Scientist: The target is a transglycosylase SLT domain-containing protein from Acinetobacter baumannii, and the site is a mostly helical surface. Our design is a 94-residue minibinder.

Target sequence: MKQFEKHGNQLIRAAREVGVDPQKVILISGLESSFIANNVSESGATGLGQFTNGTFMDRIKASKHPELQALKGKSRSEILSYRSNPRIASLALAEHIKDAEERVKNLLEQMGSTHQLH

Starting binder: MSEEELKKIREKIEIIFMAIKALKKELEAGGDPDKIRMELKVLLEEGEKHLRIFREIAKEIGAYPKAIKELEKRYEENKDILKELEAKIKAKSQ

Here is the predicted structure of the unmutated complex.
């Protein structure tokens, strides 16, 4: 019930730092994790962003955010443990959503160009 | 003016539906389910926003109740694509 109150500010702050609509980050985190920072699904997806192992490692590898870059030198198991950290998970989720938005934008532009030609 | 705005919003909704079908095909072709799941969530959120605006404007001018129902039905069908993907991920998860 009060899980959103615990982590909502971290989600909003991360969204603003990354440049994603905070309402979108909040909505997706709520749907994914019920705002439970240490939520682990049956598939092993973990935290506010419900990251799988590979997806989170890819996010840390690609990120240019200083707090995510600071994790790059750590062991794989230590990096993955940060999926339960509310601040790190919020940043990672916001970046993951921003990347998806960019791919969707490109897809919609492609579809719009095809539609207009007909 | 409002009818031109409705036409543009409907075109955007149609393009969103096309993009969702393209992502379903990419998934069936072996695309990365974690990436496609997030892209579908983004598209469905955009679709819901545009449907809300369409409904609001159509109500203001007292028009297009049949179009609203048809677009909402198609939107719900597209939400089922995400539900099916999430079920497949849960069943195949490592």
């Amino acid at each position: 019930m009060k899980q959103f109150e615990k982590h909502g500010n971290q989600l909003i702050r991360a969204a603003r730092e990354v440049g994603v609509d905070p309402q979108k980050v909040i909505l997706i985190s709520g749907l994914e994790s019920s705002f439970i920072a240490n939520n682990v699904s049956e598939s092993g997806a973990t935290g506010l962003g419900q990251f799988t192992n590979g997806t989170f490692m890819d996010r840390i590898k690609a990120s240019k955010h200083p707090e995510l870059q600071a994790l790059k030198g750590k062991s794989r198991s230590e990096i993955l443990s940060y999926r339960s950290n509310p601040r790190i998970a919020s940043l990672a989720l916001a970046e993951h959503i921003k990347d998806a938005e960019e791919r969707v934008k490109n897809l919609l532009e492609q579809m719009g160009s095809t539609h207009q030609l007909h | 003016m409002s009818e031109e705005e409705l036409k543009k919003i409907r075109e955007k909704i149609e393009i969103i539906f096309m993009a969702i079908k393209a992502l379903k095909k990419e998934l069936e072709a072996g695309g990365d389910p974690d990436k496609i799941r997030m892209e579908l969530k983004v598209l469905l959120e955009e679709g819901e926003k545009h449907l809300r605006i369409f409904r609001e404007i159509a109500k203001e001018i007292g028009a297009y109740p049949k179009a609203i129902k048809e677009l909402e039905k198609r939107y719900e069908e597209n939400k089922d694509i995400l539900k099916e993907l999430e079920a497949k991920i849960k069943a195949k998860s490592q």

How do they meet?

Colleague: Binder helix 1 lies against the target's Leu107, Leu108 and Met111. Helix 2 covers the target's nonpolar Ile28, Ile97, Ala100 and Val104, and forms salt bridges with its Lys24, Glu32 and Arg103. All structures and outcomes here are computed predictions, untested by experiment.

Scientist: The first step is p.Glu46Gln in binder helix 2, where the glutamate pairs with target Lys24. Does the variant hold on as well as before?

Colleague: Yes, it is predicted to hold about as well. Glutamine loses the salt bridge and only grazes target Val104 and Leu108. Binder Lys49 also stops crowding the like charge of target Lys24, which may compensate. The starting design remains our reference, the best so far.

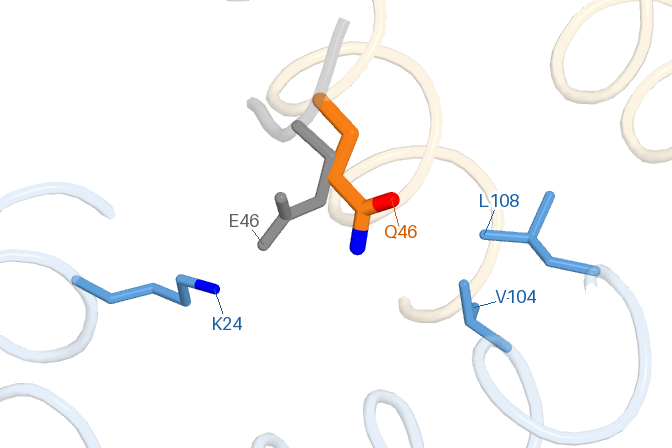
The p.Glu46Gln edit near target Lys24, Val104 and Leu108, with the old side chain gray, the new one orange and target residues blue. Only one of the repeated predictions is pictured each time, with dashes for its possible hydrogen bonds; some don't hold up in repeat predictions, and the text doesn't count them.

Scientist: In helix 1, Ala19 rests against target Leu107. Does p.Ala19Ile improve binding?

Colleague: No, predicted binding is far worse. No reliable bound arrangement emerges, so I can only infer that a branched side chain is too bulky here.

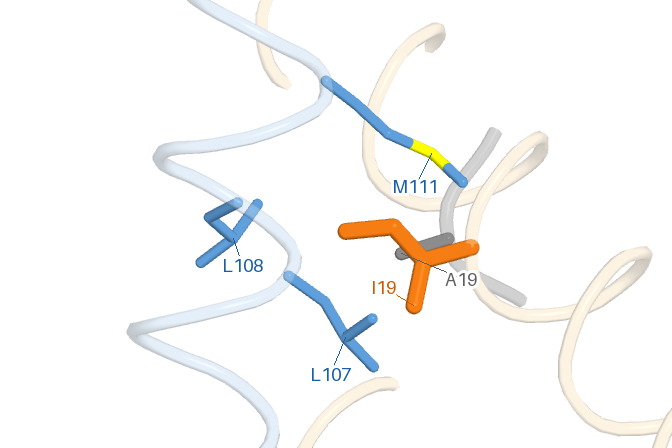
The p.Ala19Ile edit with target Leu107, Leu108 and Met111.

Scientist: Ile9, also in helix 1, makes no lasting target contact. How does p.Ile9Glu affect the bound state?

Colleague: The modelled bound state is stabilised, and this becomes the reference. Glu9 makes no lasting contact either. Binder Lys49 no longer sits near target Lys24, but that also happens with p.Glu46Gln, so the contacts offer no clear explanation.

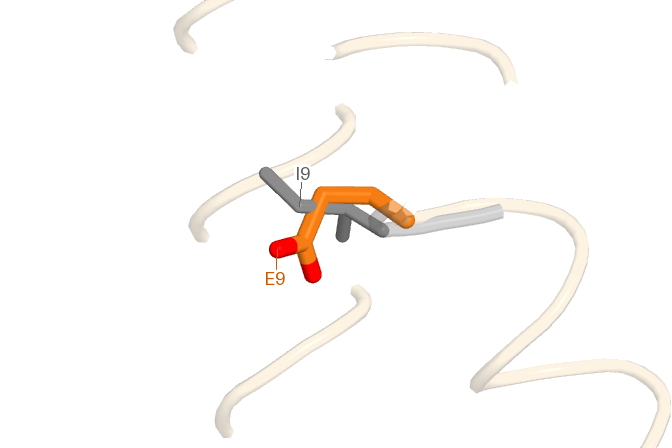
The p.Ile9Glu edit, with no target residue close enough to show.

Scientist: Suppose p.Glu46Gln goes into this new reference, again replacing the partner of target Lys24. What happens?

Colleague: Probably little change in predicted binding, so the edit is dropped. Gln46 again brushes target Val104 and Leu108, while binder Met18 picks up target Thr114. That salt bridge seems dispensable.

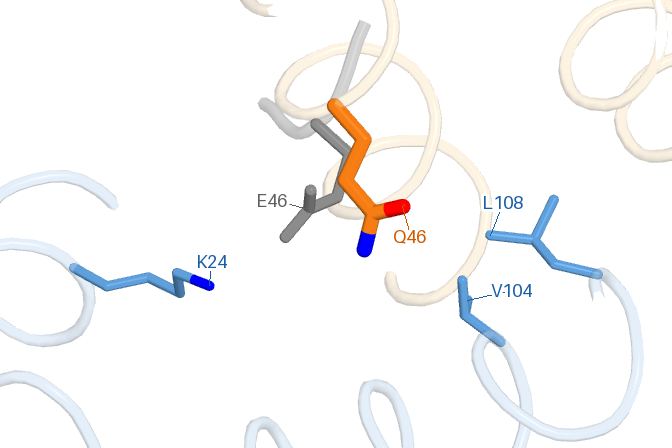
The p.Glu46Gln edit beside target Lys24, Val104 and Leu108.

Scientist: Ala22 in helix 1 just reaches target Leu107. Does the p.Ala22Leu variant hold on as well?

Colleague: No, it is expected to hold less well. Leucine meets target Leu107 and Met111, and binder Glu26 pairs with target Arg103. However, binder Ile15 loses target Gly112, and binder Lys35 comes off Arg103. The extra bulk may shift how the helices sit.

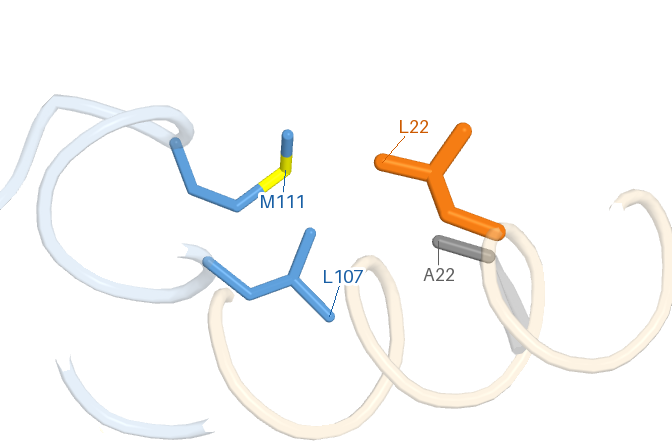
The p.Ala22Leu edit with target Leu107 and Met111.

Scientist: Ile15 in helix 1 touches target Leu108, Met111, Gly112 and His115. Does p.Ile15Lys make binding better?

Colleague: No, computed binding stays about the same. Lysine keeps only Met111 and Gly112 of those partners. Its hydrocarbon stem may stand in for part of the isoleucine.

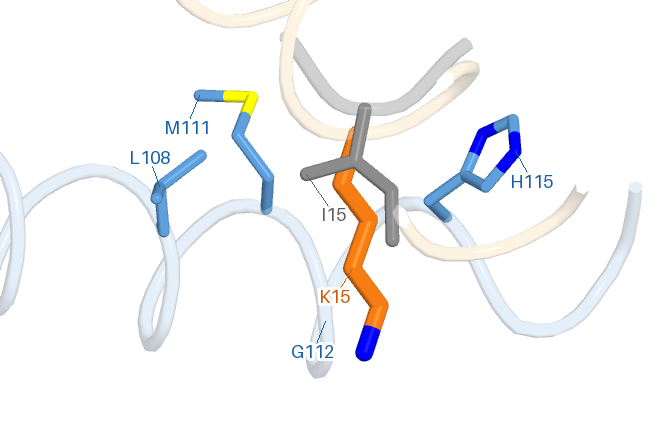
The p.Ile15Lys edit with target Leu108, Met111, Gly112 and His115.

Scientist: How would you characterise p.Ile15Leu, replacing that same isoleucine?

Colleague: The predicted bound state is essentially unaltered, so Ile15 stays. Leucine also keeps target Met111 and Gly112, and binder Glu26 gains a salt bridge to target Arg103. This position appears tolerant of different shapes.

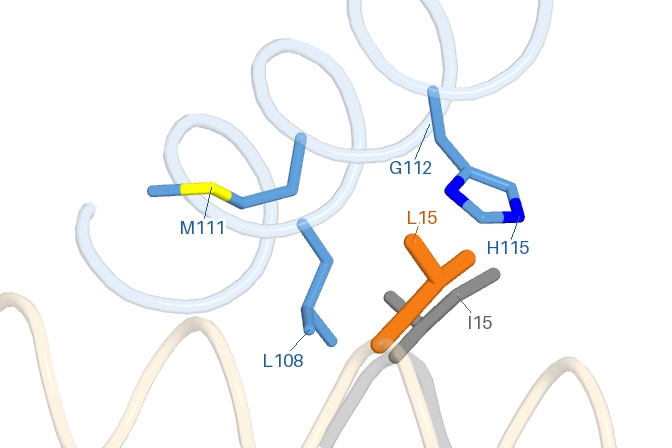
The p.Ile15Leu edit beside target Leu108, Met111, Gly112 and His115.

Scientist: Glu45 in helix 2 lies against target Lys24. What would p.Glu45Ile do to binding?

Colleague: It is predicted to improve, and the edit joins Glu9 in the reference. Isoleucine keeps target Lys24 and adds Ile28, while binder Gln94 gains a hydrogen bond to target Glu42. A nonpolar side chain probably suits the surface formed by Ile28 and the lysine's stem better than a carboxylate does.

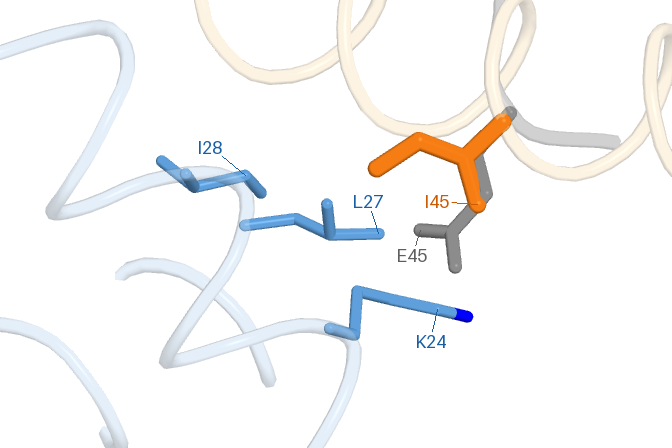
The p.Glu45Ile edit with target Lys24, Leu27 and Ile28.

Scientist: Glu3 in helix 1 has no regular partner on the target. Does the p.Glu3Lys variant still hold on as well?

Colleague: Yes, just as well in the predictions, and the reference stands. Lys3 is probably too distant for the charge reversal to matter. The hydrogen bond from binder Gln94 disappears at no evident cost.

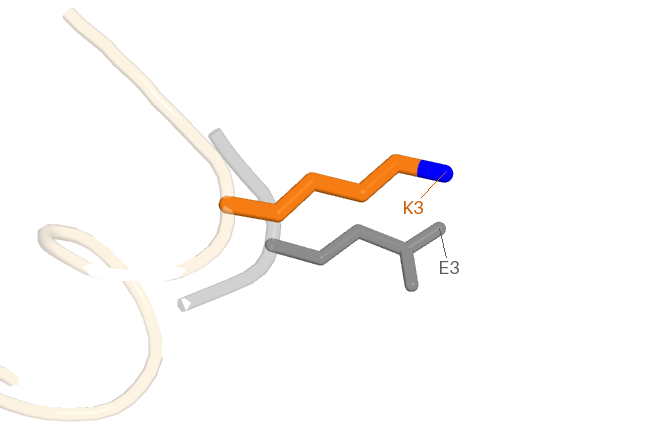
The p.Glu3Lys edit, with no target residue nearby.

Scientist: The next step is p.Glu46Phe, at the helix 2 glutamate that pairs with target Lys24. Does it bind better?

Colleague: No, modelled binding is far worse. The ring contacts target Lys24, Val104 and Leu108, and binder Ile16 also reaches Leu108. Since glutamine loses the salt bridge harmlessly, the likelier problem is fitting a large nonpolar ring here.

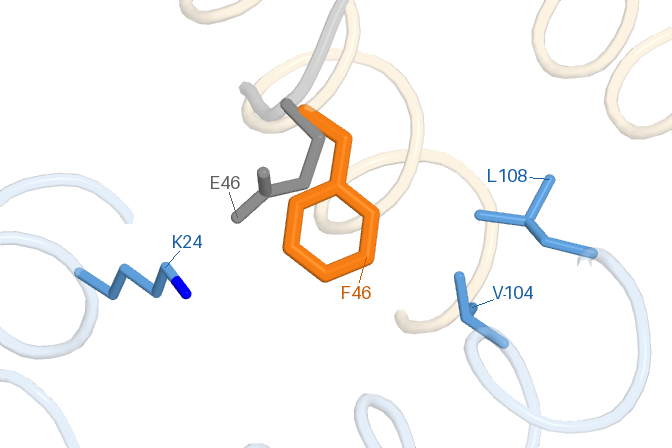
The p.Glu46Phe edit with target Lys24, Val104 and Leu108.

Scientist: What is the impact of p.Ala19Leu, at the helix 1 alanine resting on target Leu107?

Colleague: The computed bound state is strongly destabilised. Leucine reaches target Leu107, Leu108 and Met111, and binder Glu26 pairs with target Arg103. Yet binder Ile15, Lys35 and Leu43 lose target Gly112, Arg103 and Leu108, respectively. Together with the isoleucine result, this suggests that larger residues wedge the helices apart.

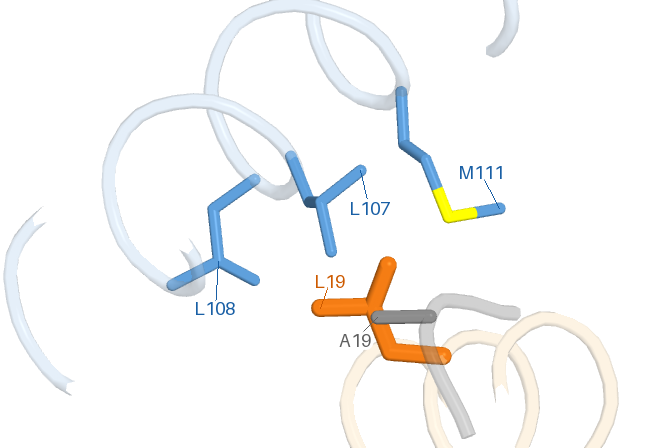
The p.Ala19Leu edit beside target Leu107, Leu108 and Met111.

Scientist: Val42 in helix 2 sits against target Glu101 and Val104. Suppose p.Val42Arg is introduced. What happens to binding?

Colleague: It is expected to weaken greatly, with no dependable placement on the target. Although target Glu101 offers an opposite charge, arginine is probably too long and polar for the space valine fills.

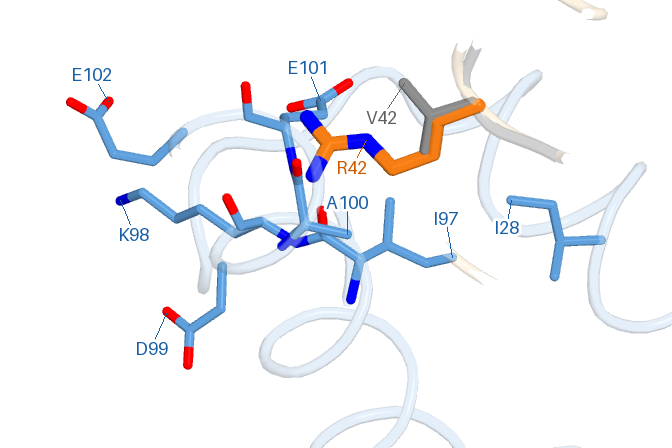
The p.Val42Arg variant laid onto the earlier design's pose, near target Ile28, Ile97, Ala100 and Glu101.

Scientist: Lys41 in helix 2 touches target Ile28 and forms a salt bridge with target Glu32. Does the p.Lys41Glu variant hold on as well?

Colleague: Yes, about as well by prediction, so Lys41 stays. Glutamate lies against both residues despite sharing Glu32's charge, and binder Glu11 meets target His115. Solvent may screen these charges enough that the pairing matters little.

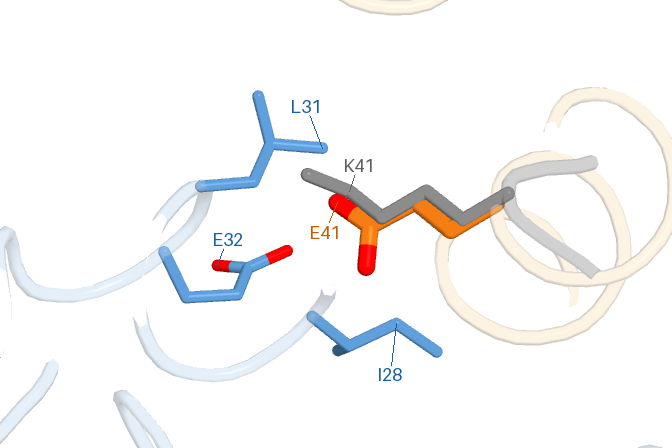
The p.Lys41Glu edit with target Ile28, Leu31 and Glu32.

Scientist: Lys35 in helix 2 leans on target Arg103, positive beside positive. Does p.Lys35Asp improve binding?

Colleague: No, predicted binding hardly moves, and the edit is not kept. Aspartate forms a salt bridge with Arg103, and binder Glu11 again meets target His115. The cost of stripping water from the charges may offset their attraction.

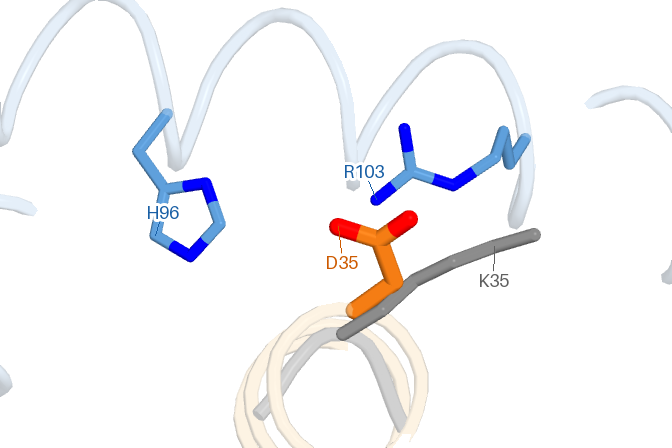
The p.Lys35Asp edit with target His96 and Arg103.

Scientist: Met38 in helix 2 nestles among target Ile28, His96, Ile97 and Ala100. How does p.Met38Phe affect the bound state?

Colleague: It is about unaltered in the model, so methionine stays. The ring keeps target Ile28 and His96 but trades Ile97 and Ala100 for Leu93. Binder Arg37 gains a hydrogen bond to the backbone of target Gln50. Either hydrophobic side chain seems to cover this patch adequately.

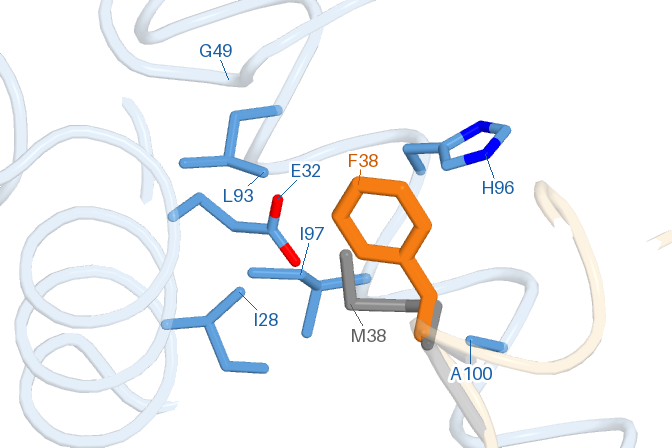
The p.Met38Phe edit among target Ile28, Leu93, His96, Ile97 and Ala100.

Scientist: Arg74 in helix 3 has no persistent target contact. What would happen with p.Arg74Leu?

Colleague: Binding is predicted to improve, making this the reference. Leu74 also stays off the target. Elsewhere, binder Glu11 touches target His115, binder Glu14 hydrogen-bonds to it, and binder Asp34 settles against target Thr52. Binder Glu86 leaves the like charge of target Glu32, while binder Ser93 and Gln94 lose their contacts. Leucine may adjust the binder's own packing, but the contacts do not establish a cause.

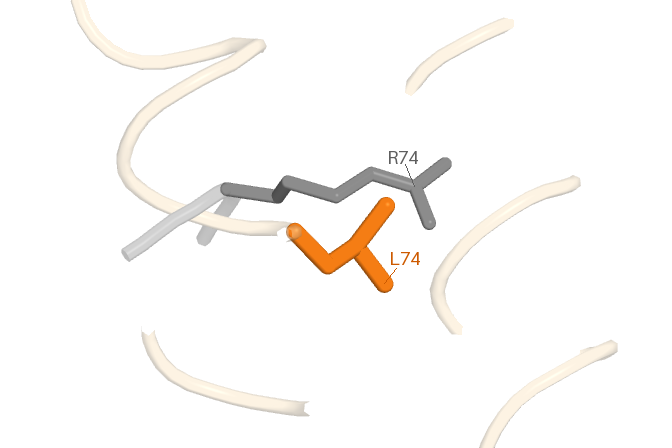
The p.Arg74Leu edit, with the old binder laid onto the new pose and no target residue nearby.

Scientist: Lys35 in helix 2 still rests on target Arg103. Does the p.Lys35Trp variant hold on as well?

Colleague: Yes, it is modelled as holding just as well, and the reference stands. Tryptophan spreads over target His96, Asp99, Ala100 and Arg103. Binder Ala22, Arg37 and Ser93 gain contacts, while binder Glu39 loses target Ala100. With aspartate also neutral, this position seems to have little preference.

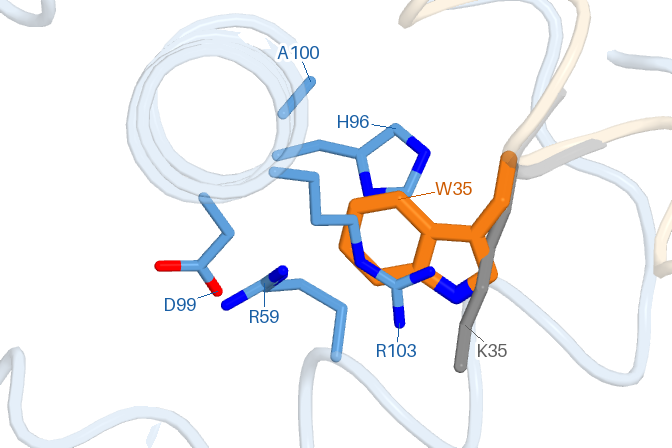
The p.Lys35Trp edit with target Arg59, His96, Asp99, Ala100 and Arg103.

Scientist: Which design comes out best overall?

Colleague: The one carrying p.Ile9Glu, p.Glu45Ile and p.Arg74Leu. Its predicted binding is far better than the starting design's, and its interface is confidently modelled.

Final binder: MSEEELKKEREKIEIIFMAIKALKKELEAGGDPDKIRMELKVLLIEGEKHLRIFREIAKEIGAYPKAIKELEKLYEENKDILKELEAKIKAKSQ

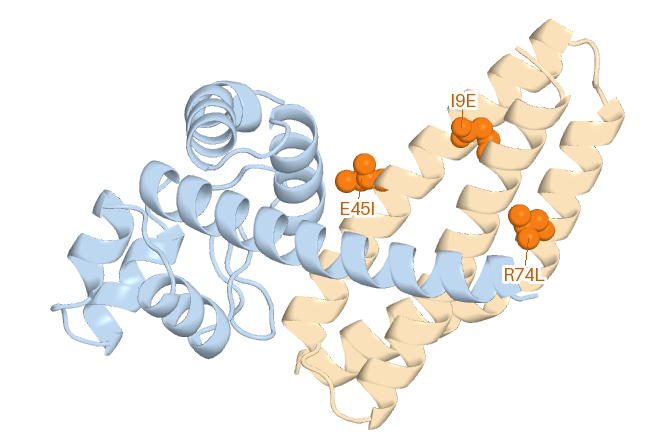
The final complex, with the target pale blue, the binder pale orange and the side chains changed by p.Ile9Glu, p.Glu45Ile and p.Arg74Leu as orange spheres.

Scientist: So what does this target want from a binder?

Colleague: The predictions favor a closely fitted nonpolar face. On binder helix 2, that means methionine or phenylalanine at 38, compact Val42, Leu43, and isoleucine at 45 against target Lys24, Leu27 and Ile28. On helix 1, they favor small Ala19 and Ala22 opposite target Leu107, with Met18 and the more tolerant position 15 covering target Met111.

Binder Asp34, Arg37 and Glu39 supply polar contacts to target Thr52 and Thr55, Glu32, and Arg103, respectively, though no step tests them. Making or breaking salt bridges at binder positions 35, 41 and 46 appears to matter little. Away from the interface, Glu9 and Leu74 are favored for uncertain reasons. The predictions argue against extra bulk at binder positions 19 and 22, arginine at 42 and phenylalanine at 46, even where the larger side chain touches more of the target.